# Reading a nanobody interface on a peptidase C-terminal domain

The surface this nanobody covers is a patch of β-strands and neighboring loops on a peptidase C-terminal archaeal/bacterial domain-containing protein from a Verrucomicrobiota bacterium. It presents charged side chains, aromatic rings and exposed backbone. Every structure and outcome here reflects a computer's prediction, with nothing measured at the bench.

Target sequence: MREDYWGGDLGSGEKKAVRQQLFKGNEYWFWLGTEVDKAKVSVHVYDSDGKLAEEPDSWEKGHFAAAHVIPKATGSYFIIVSVEQSPEERTHWALVYGFR

Starting nanobody: QVQLQESGGGLVQAGGSLRLSCAASGRDPFVLEMGWFRKAPGKEREFVAAIDIIDGTTYYADSVKGRFAFSRDNAKNTVYLQMNSLKPEDTAVYYCVASFTIRRTYSREKNYEYWGQGTQVTVSS

Co-folded model of the target and the binder:
Amino acid sequence: MREDYWGGDLGSGEKKAVRQQLFKGNEYWFWLGTEVDKAKVSVHVYDSDGKLAEEPDSWEKGHFAAAHVIPKATGSYFIIVSVEQSPEERTHWALVYGFR
Amino acid sequence: QVQLQESGGGLVQAGGSLRLSCAASGRDPFVLEMGWFRKAPGKEREFVAAIDIIDGTTYYADSVKGRFAFSRDNAKNTVYLQMNSLKPEDTAVYYCVASFTIRRTYSREKNYEYWGQGTQVTVSS
Repeated sequence: MREDYWGGDLGSGEKKAVRQQLFKGNEYWFWLGTEVDKAKVSVHVYDSDGKLAEEPDSWEKGHFAAAHVIPKATGSYFIIVSVEQSPEERTHWALVYGFR
Repeated sequence: QVQLQESGGGLVQAGGSLRLSCAASGRDPFVLEMGWFRKAPGKEREFVAAIDIIDGTTYYADSVKGRFAFSRDNAKNTVYLQMNSLKPEDTAVYYCVASFTIRRTYSREKNYEYWGQGTQVTVSS
């Protein structure tokens, strides 16, 4: 059983952590987006020690962002979803992930 | 589950100082925000301070601004509240709080999923 999708809402400058178990030996991508065209979002992934765990080809582009993770250890990782700026008071966001 | 353990409370004379500590523990103790609320006899619980664990940004209630200073040690999942120039009105049980969400409404109790047991601070005149 998989949870492939998360959603919620955040105002400008607000953040939320999503906890996910990731496995060494797998390669993960997390994609974050919103339908609010003028919003700016970011996504970052930290390991359980609070250290940045994403690969350098992770990117941000306006109302979309993505983080690439190749775990060095199996364990809990924290995907930080942020709405950096938005014209909306509450911006609905969606996060999906995949792996190989 | 995150569990929060406060320490550092006690009795101090007005004008004195105390340093509160709060350590987060459990299976996955990583949180995004930590903070403090306090409950004085006959009063509602009130916000004291909060810190964004990732970028270090701090927030303070007006009543403590300039007297209290928040800091963090991310390597130990621990935050510290340095309380200086203490007044009798600072007497309260201080509760450590934590959340996986940072809201602009940082002073609202409902924004915090985890609460410690509380530590007593008593400031004598």

Residues are numbered sequentially along each chain, without an antibody numbering scheme. All substitutions are in the binder's three recognition loops, CDR1 to CDR3. Each round is compared with the working design, the best so far, which is initially the starting nanobody.

## Round 1

Q: What happens when F30E, D52Q, F100W and R104K are combined?

A: The set is computed to be strongly unfavorable, with no reliable pose. In the starting binder, Phe30 rests on target Gly50 and Phe78, Asp52 forms a salt bridge with target Lys15, Phe100 lies against target Ala17, and Arg104 hydrogen-bonds to the target backbone at Ser12 and Glu14. With all these positions changed, blame cannot be assigned.

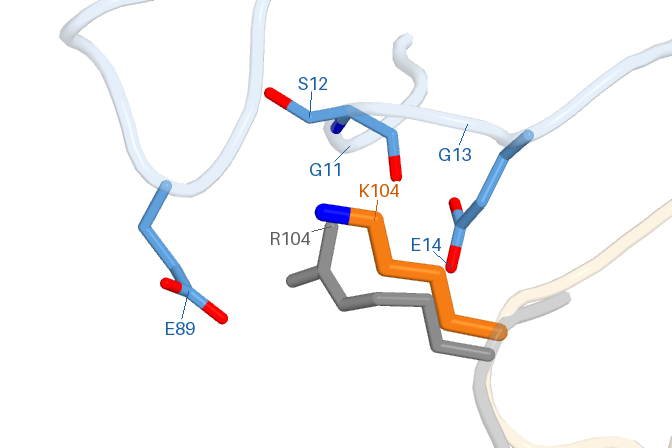
R104K, overlaid on the earlier pose near target Gly11, Ser12 and Glu14, with the old side chain gray, the new one orange and target residues blue. Throughout, dashed lines are the polar contacts of just the one model drawn; the discussion ignores those that don't recur across predictions.

## Round 2

Q: How do F30Y, F100Q, I102K and R104D fare together?

A: The variant is predicted to bind far worse and cannot be placed with confidence. Binder Phe100 and Ile102 originally make backbone hydrogen bonds with target Ala17 and Lys15, as paired strands do. Lys102 could repel target Lys15, and Asp104 could repel target Glu14, but neither effect is isolated.

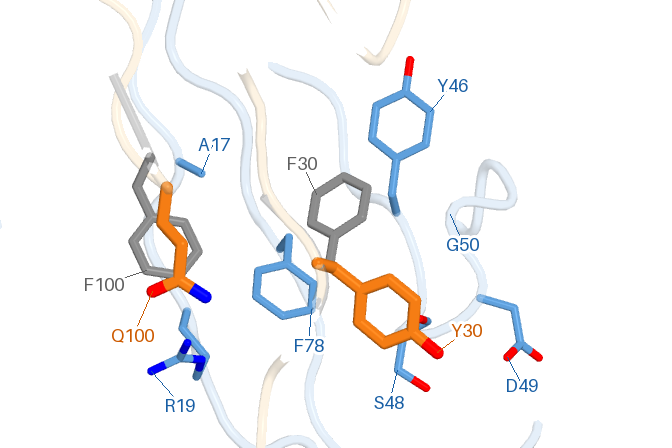
F30Y and F100Q, overlaid on the earlier pose near target Ala17, Gly50 and Phe78.

## Round 3

Q: What does L32Y, in CDR1, do on its own?

A: The calculation strongly disfavors it. Binder Leu32 nestles against target Lys15, Lys16 and Ile80, whereas the tyrosine variant has no dependable pose. A space suited to leucine may be too tight for a rigid, hydroxyl-bearing ring.

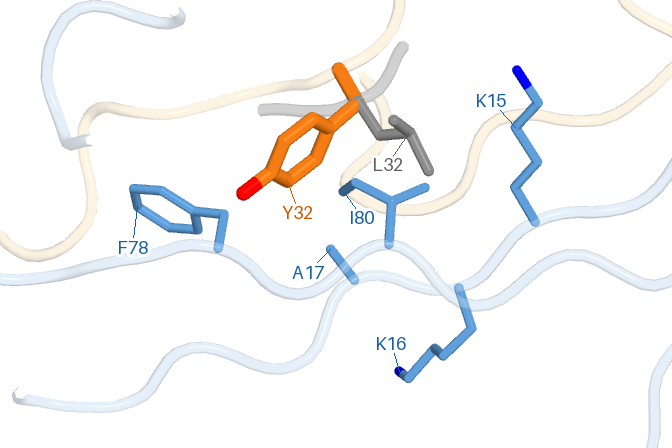
L32Y beside target Lys15, Lys16 and Ile80.

## Round 4

Q: What follows from R103D, a charge reversal in CDR3?

A: It is predicted to be highly damaging, leaving the binding arrangement uncertain. Binder Arg103 lies against target Glu14, forms a salt bridge with it and hydrogen-bonds to the backbone of target Asp9, despite the like charge of target Arg90 nearby. A short, acidic aspartate probably packs poorly and repels Glu14.

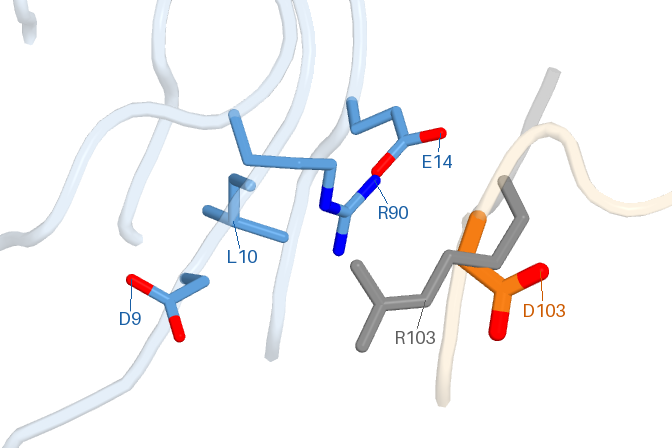
R103D with target Asp9, Glu14 and Arg90.

## Round 5

Q: How does D52N, in CDR2, compare?

A: It is inferior by the score. Binder Asp52 pairs with target Lys15, while Asn52 makes no consistent contact with the target. Since the side chains are nearly the same shape, the missing negative charge is the likely cause.

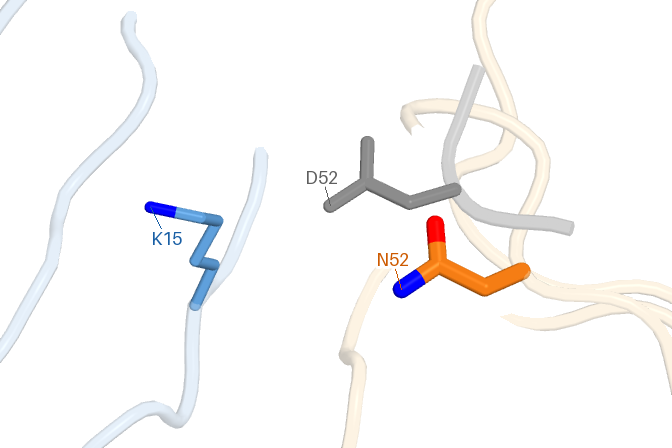
D52N near target Lys15.

## Round 6

Q: What is the combined effect of I54F, D55N, T101V and R103V?

A: Predicted binding is much worse, and no trustworthy pose emerges. Beforehand, binder Ile54 leans on target Tyr46 and Thr101 only grazes the target. The substitutions also remove the charges that pair binder Asp55 with target Lys15 and binder Arg103 with target Glu14, though the individual costs are unknown.

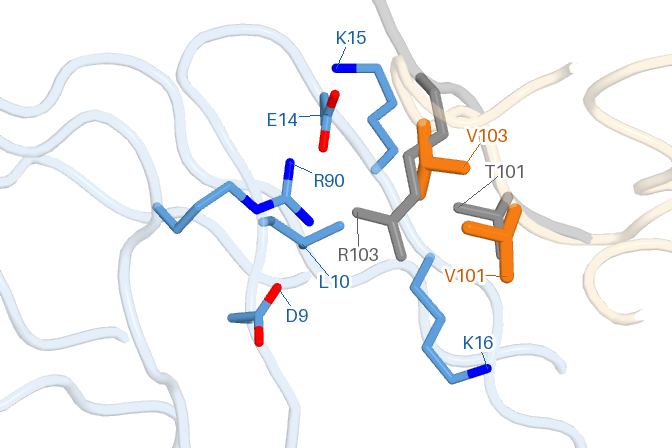
R103V and T101V near target Glu14, Lys15 and Lys16.

## Round 7

Q: How is F100L, in CDR3, judged?

A: It is computed to be favorable and joins the working design. Like the phenylalanine, binder Leu100 sits against target Ala17 and shares a backbone hydrogen bond with it. These unchanged contacts do not explain the gain, although a smaller hydrophobic side chain may fit more easily.

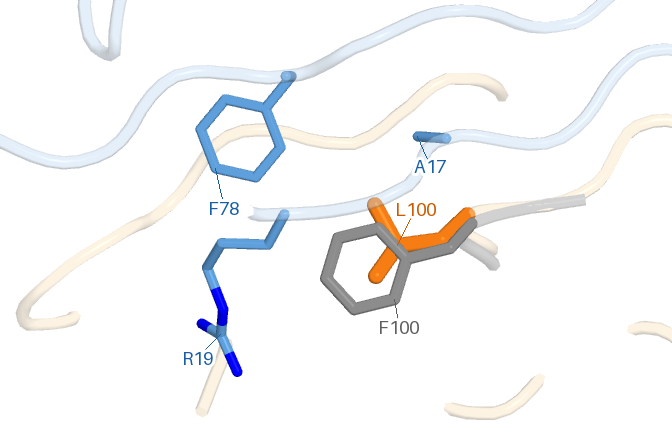
F100L with target Ala17, Arg19 and Phe78.

## Round 8

Q: What comes of D28E, in CDR1?

A: The substitution is predicted to be tolerated, with little change, and is not kept. Binder Glu28 preserves the aspartate's salt bridge to target Arg19 and hydrogen bond to target Ser76, and also lies along Arg19. Either acid apparently reaches these partners.

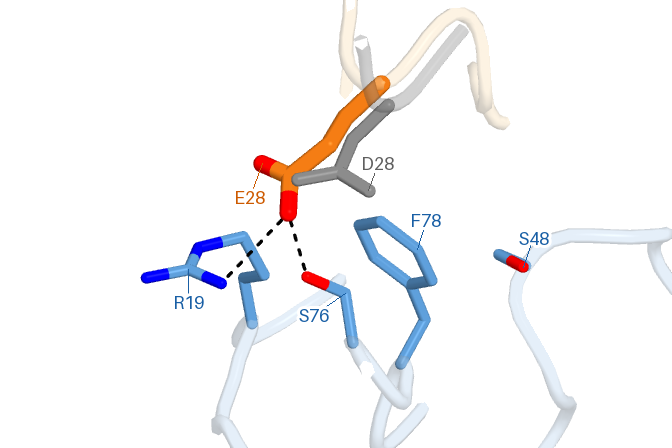
D28E beside target Arg19 and Ser76.

## Round 9

Q: Where do F30M, T101F, I102L and R103K leave the design?

A: The variant is far inferior by the score and lacks a convincing pose. In the working design, binder Phe30 touches target Gly50, Phe78 and Ile80, while Thr101 just brushes target Lys15 and Lys16. Losing the ring at 30 or adding one at 101 could disturb the fit, as could the milder changes beside them.

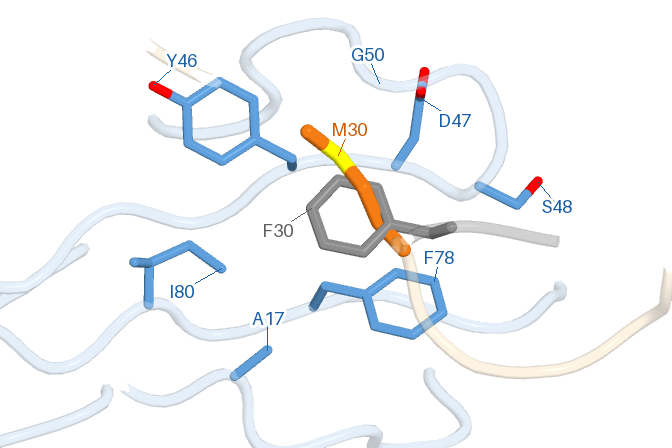
F30M, overlaid on the earlier pose near target Gly50, Phe78 and Ile80.

## Round 10

Q: What results from F30L, D55L, I102V and R103N?

A: Together they are heavily disfavored by the calculation, which finds no reliable placement. The binder gives up the ring that meets target Phe78, an acid facing target Lys15, some bulk beside that lysine and the arginine paired with target Glu14. Any of these losses could contribute.

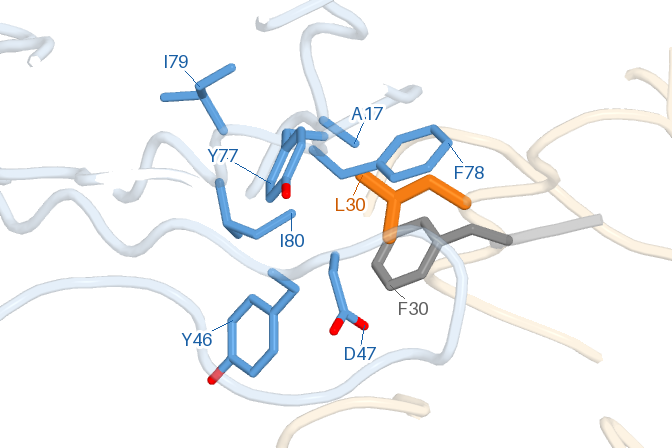
F30L, overlaid on the earlier pose near target Tyr46, Phe78 and Ile80.

## Round 11

Q: How does R103Y perform alone?

A: It is about level by the score, so the working design keeps arginine. Binder Tyr103 still lies against target Glu14, but without the salt bridge or the hydrogen bond to target Asp9. Ring packing and relief from repulsion by target Arg90 may offset those losses. Alongside round 4, this suggests that position 103 can do without a positive charge but suffers from a small, negative side chain.

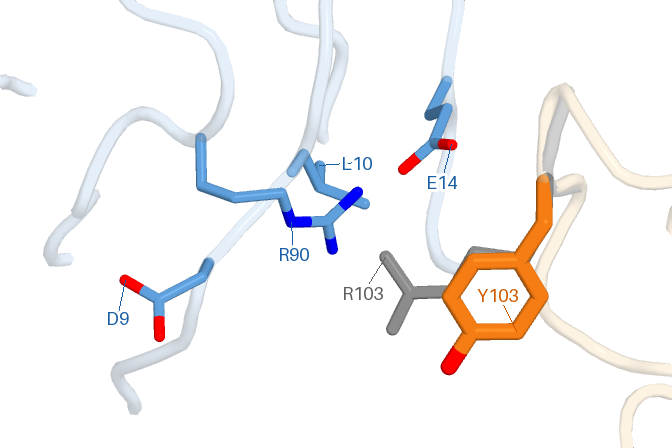
R103Y with target Asp9, Glu14 and Arg90.

## Round 12

Q: What is the effect of F30I, in CDR1?

A: The outcome is computed to be very unfavorable. Binder Ile30 retains target Phe78 but no longer reaches Gly50 or Ile80. Binder Leu32 also loses target Ile80, and binder Ile54 loses target Tyr46. The flat phenylalanine ring may seat this whole region in a way that a shorter, branched side chain cannot.

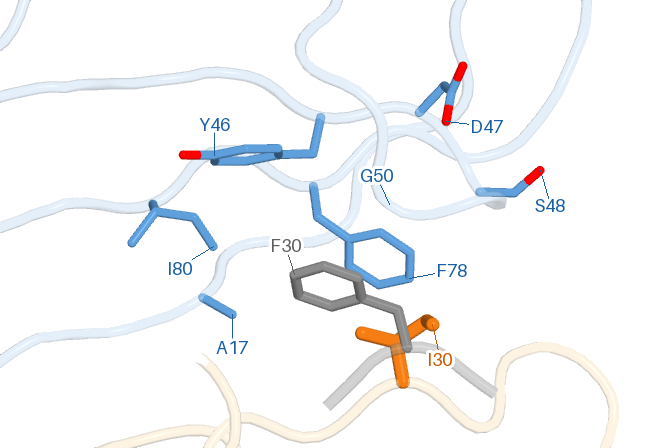
F30I among target Tyr46, Gly50, Phe78 and Ile80.

## Round 13

Q: How do D28P, F30Y, D52G and I54R work in combination?

A: They are predicted to be severely damaging, with the pose left unresolved. The binder loses acids that paired with target Arg19 and Lys15, gains a hydroxyl near target Phe78, and puts a positive charge where Ile54 met target Tyr46. Round 5 makes the loss of binder Asp52 a suspect, though not necessarily the only one.

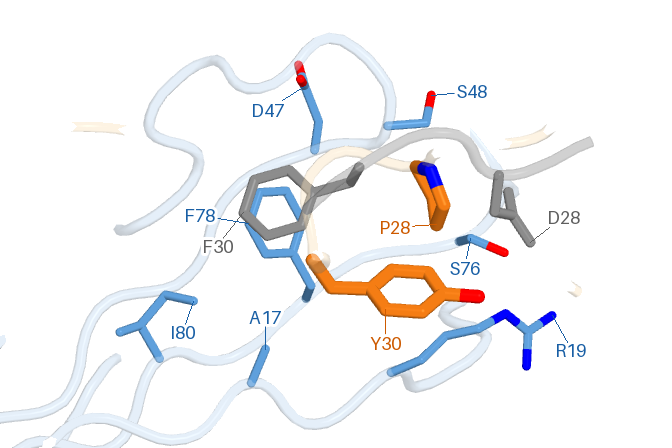
F30Y and D28P near target Arg19, Ser76 and Phe78.

## Round 14

Q: What happens with P29A, L100H, R103Y and E113D?

A: This variant is predicted to bind worse. Binder His100 keeps the backbone hydrogen bond to target Ala17 but loses the packing, and binder Asp28 loses its hydrogen bond to target Ser76. Binder Tyr103 again rests on target Glu14, while positions 29 and 113 make no lasting contact before or after. R103Y was neutral alone, so the more polar histidine is a plausible, unproven cause.

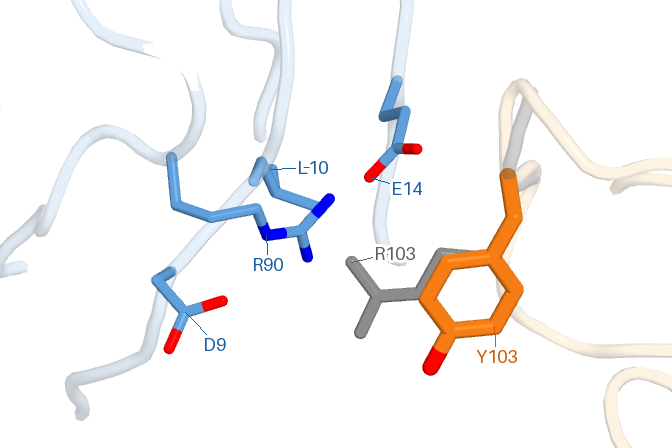
R103Y near target Asp9, Glu14 and Arg90.

## Round 15

Q: What happens with V31S, E33M, I53T and R103Y?

A: The set is favored by the calculation, and all four substitutions join Leu100 in the working design. Binder positions 31, 33 and 53 have no stable target contact in either form, and Tyr103 keeps only the packing on target Glu14. Binder Phe30 and Leu32 lose target Ile80, and binder Ile102 stops packing against target Lys15. The contacts do not account for the improvement. Loop shape may be involved, but no single substitution can take the credit.

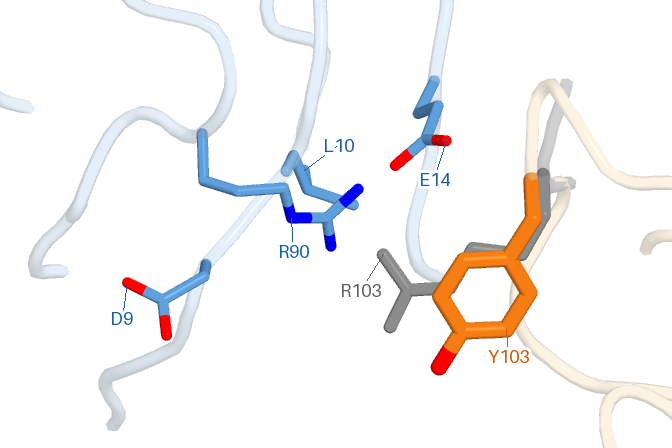
R103Y beside target Leu10, Glu14 and Arg90.

## Round 16

Q: What does I54L, in CDR2, change?

A: Predicted binding is essentially unchanged, and isoleucine stays. Binder Leu54 keeps target Tyr46 and also reaches Gly50 and Ile80, while binder Thr101 settles against target Lys16. Either aliphatic side chain seems to suit this spot, and the added contacts bring no clear benefit.

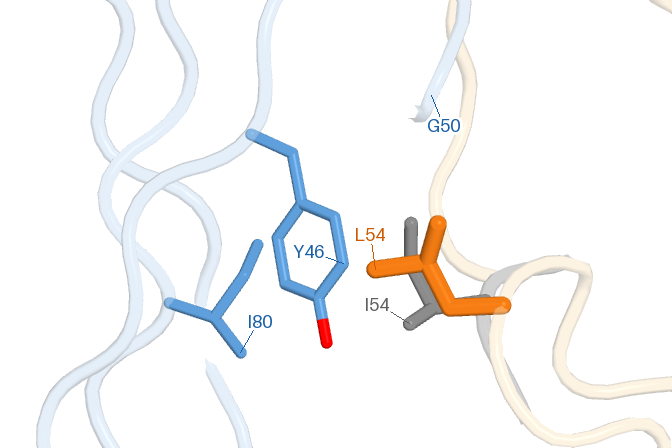
I54L with target Tyr46, Gly50 and Ile80.

## Round 17

Q: How does D28F, in CDR1, fare?

A: It is strongly disfavored by the calculation and is not adopted. Binder Phe28 lies against target Arg19 and Ser76 but cannot make the aspartate's salt bridge or hydrogen bond. Binder Phe30 and Leu32 regain target Ile80, and binder Ile102 packs against target Lys15 again, without making up the difference. Since glutamate was tolerated here, the acidic group appears to be what counts.

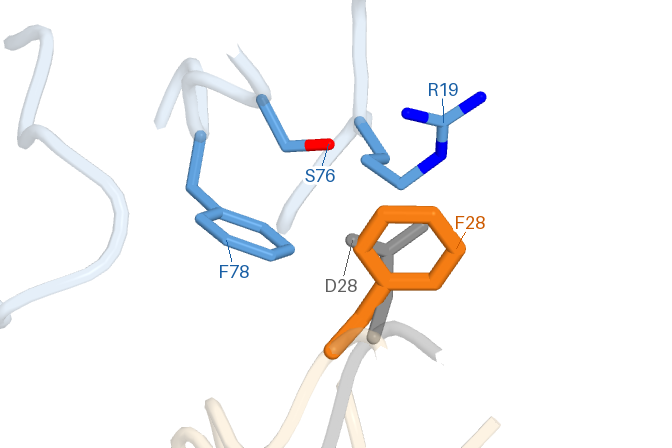
D28F beside target Arg19, Ser76 and Phe78.

## What this target wants from a binder

The best design is the one from round 15, carrying V31S, E33M, I53T, F100L and R103Y. It is predicted to bind far better than the starting nanobody, with a confidently modelled interface.

Final nanobody: QVQLQESGGGLVQAGGSLRLSCAASGRDPFSLMMGWFRKAPGKEREFVAAIDTIDGTTYYADSVKGRFAFSRDNAKNTVYLQMNSLKPEDTAVYYCVASLTIYRTYSREKNYEYWGQGTQVTVSS

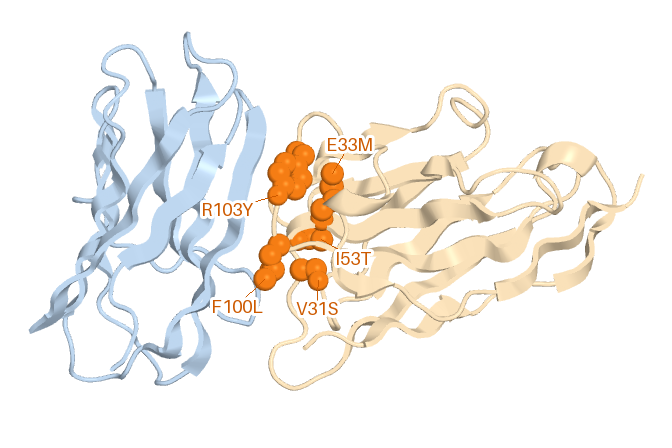
The final complex, with the target pale blue, the binder pale orange and side chains that differ from the start as orange spheres.

The predictions favor acids opposite the target's basic residues: aspartate or glutamate at binder position 28 for Arg19 and Ser76, and aspartate at 52 for Lys15. Binder Asp55 also pairs with Lys15, though it is never changed alone.

For packing, they favor binder Phe30 on target Phe78, Leu32 against the target's Lys15 to Ala17 stretch, and isoleucine or leucine at 54 on target Tyr46. In CDR3, binder positions 100 and 102 hydrogen-bond backbone to backbone with target Ala17 and Lys15, with leucine preferred over phenylalanine at 100. Position 103 accepts arginine or tyrosine against target Glu14. Binder Arg104 holds the target backbone at Ser12 and Glu14, although neither it nor Ile102 is tested singly.

The calculations argue against removing the charge at binder position 28 or 52, or placing isoleucine at 30, tyrosine at 32 or aspartate at 103. They also caution against changing several contacting residues at once, and against assuming that extra contacts mean better predicted binding.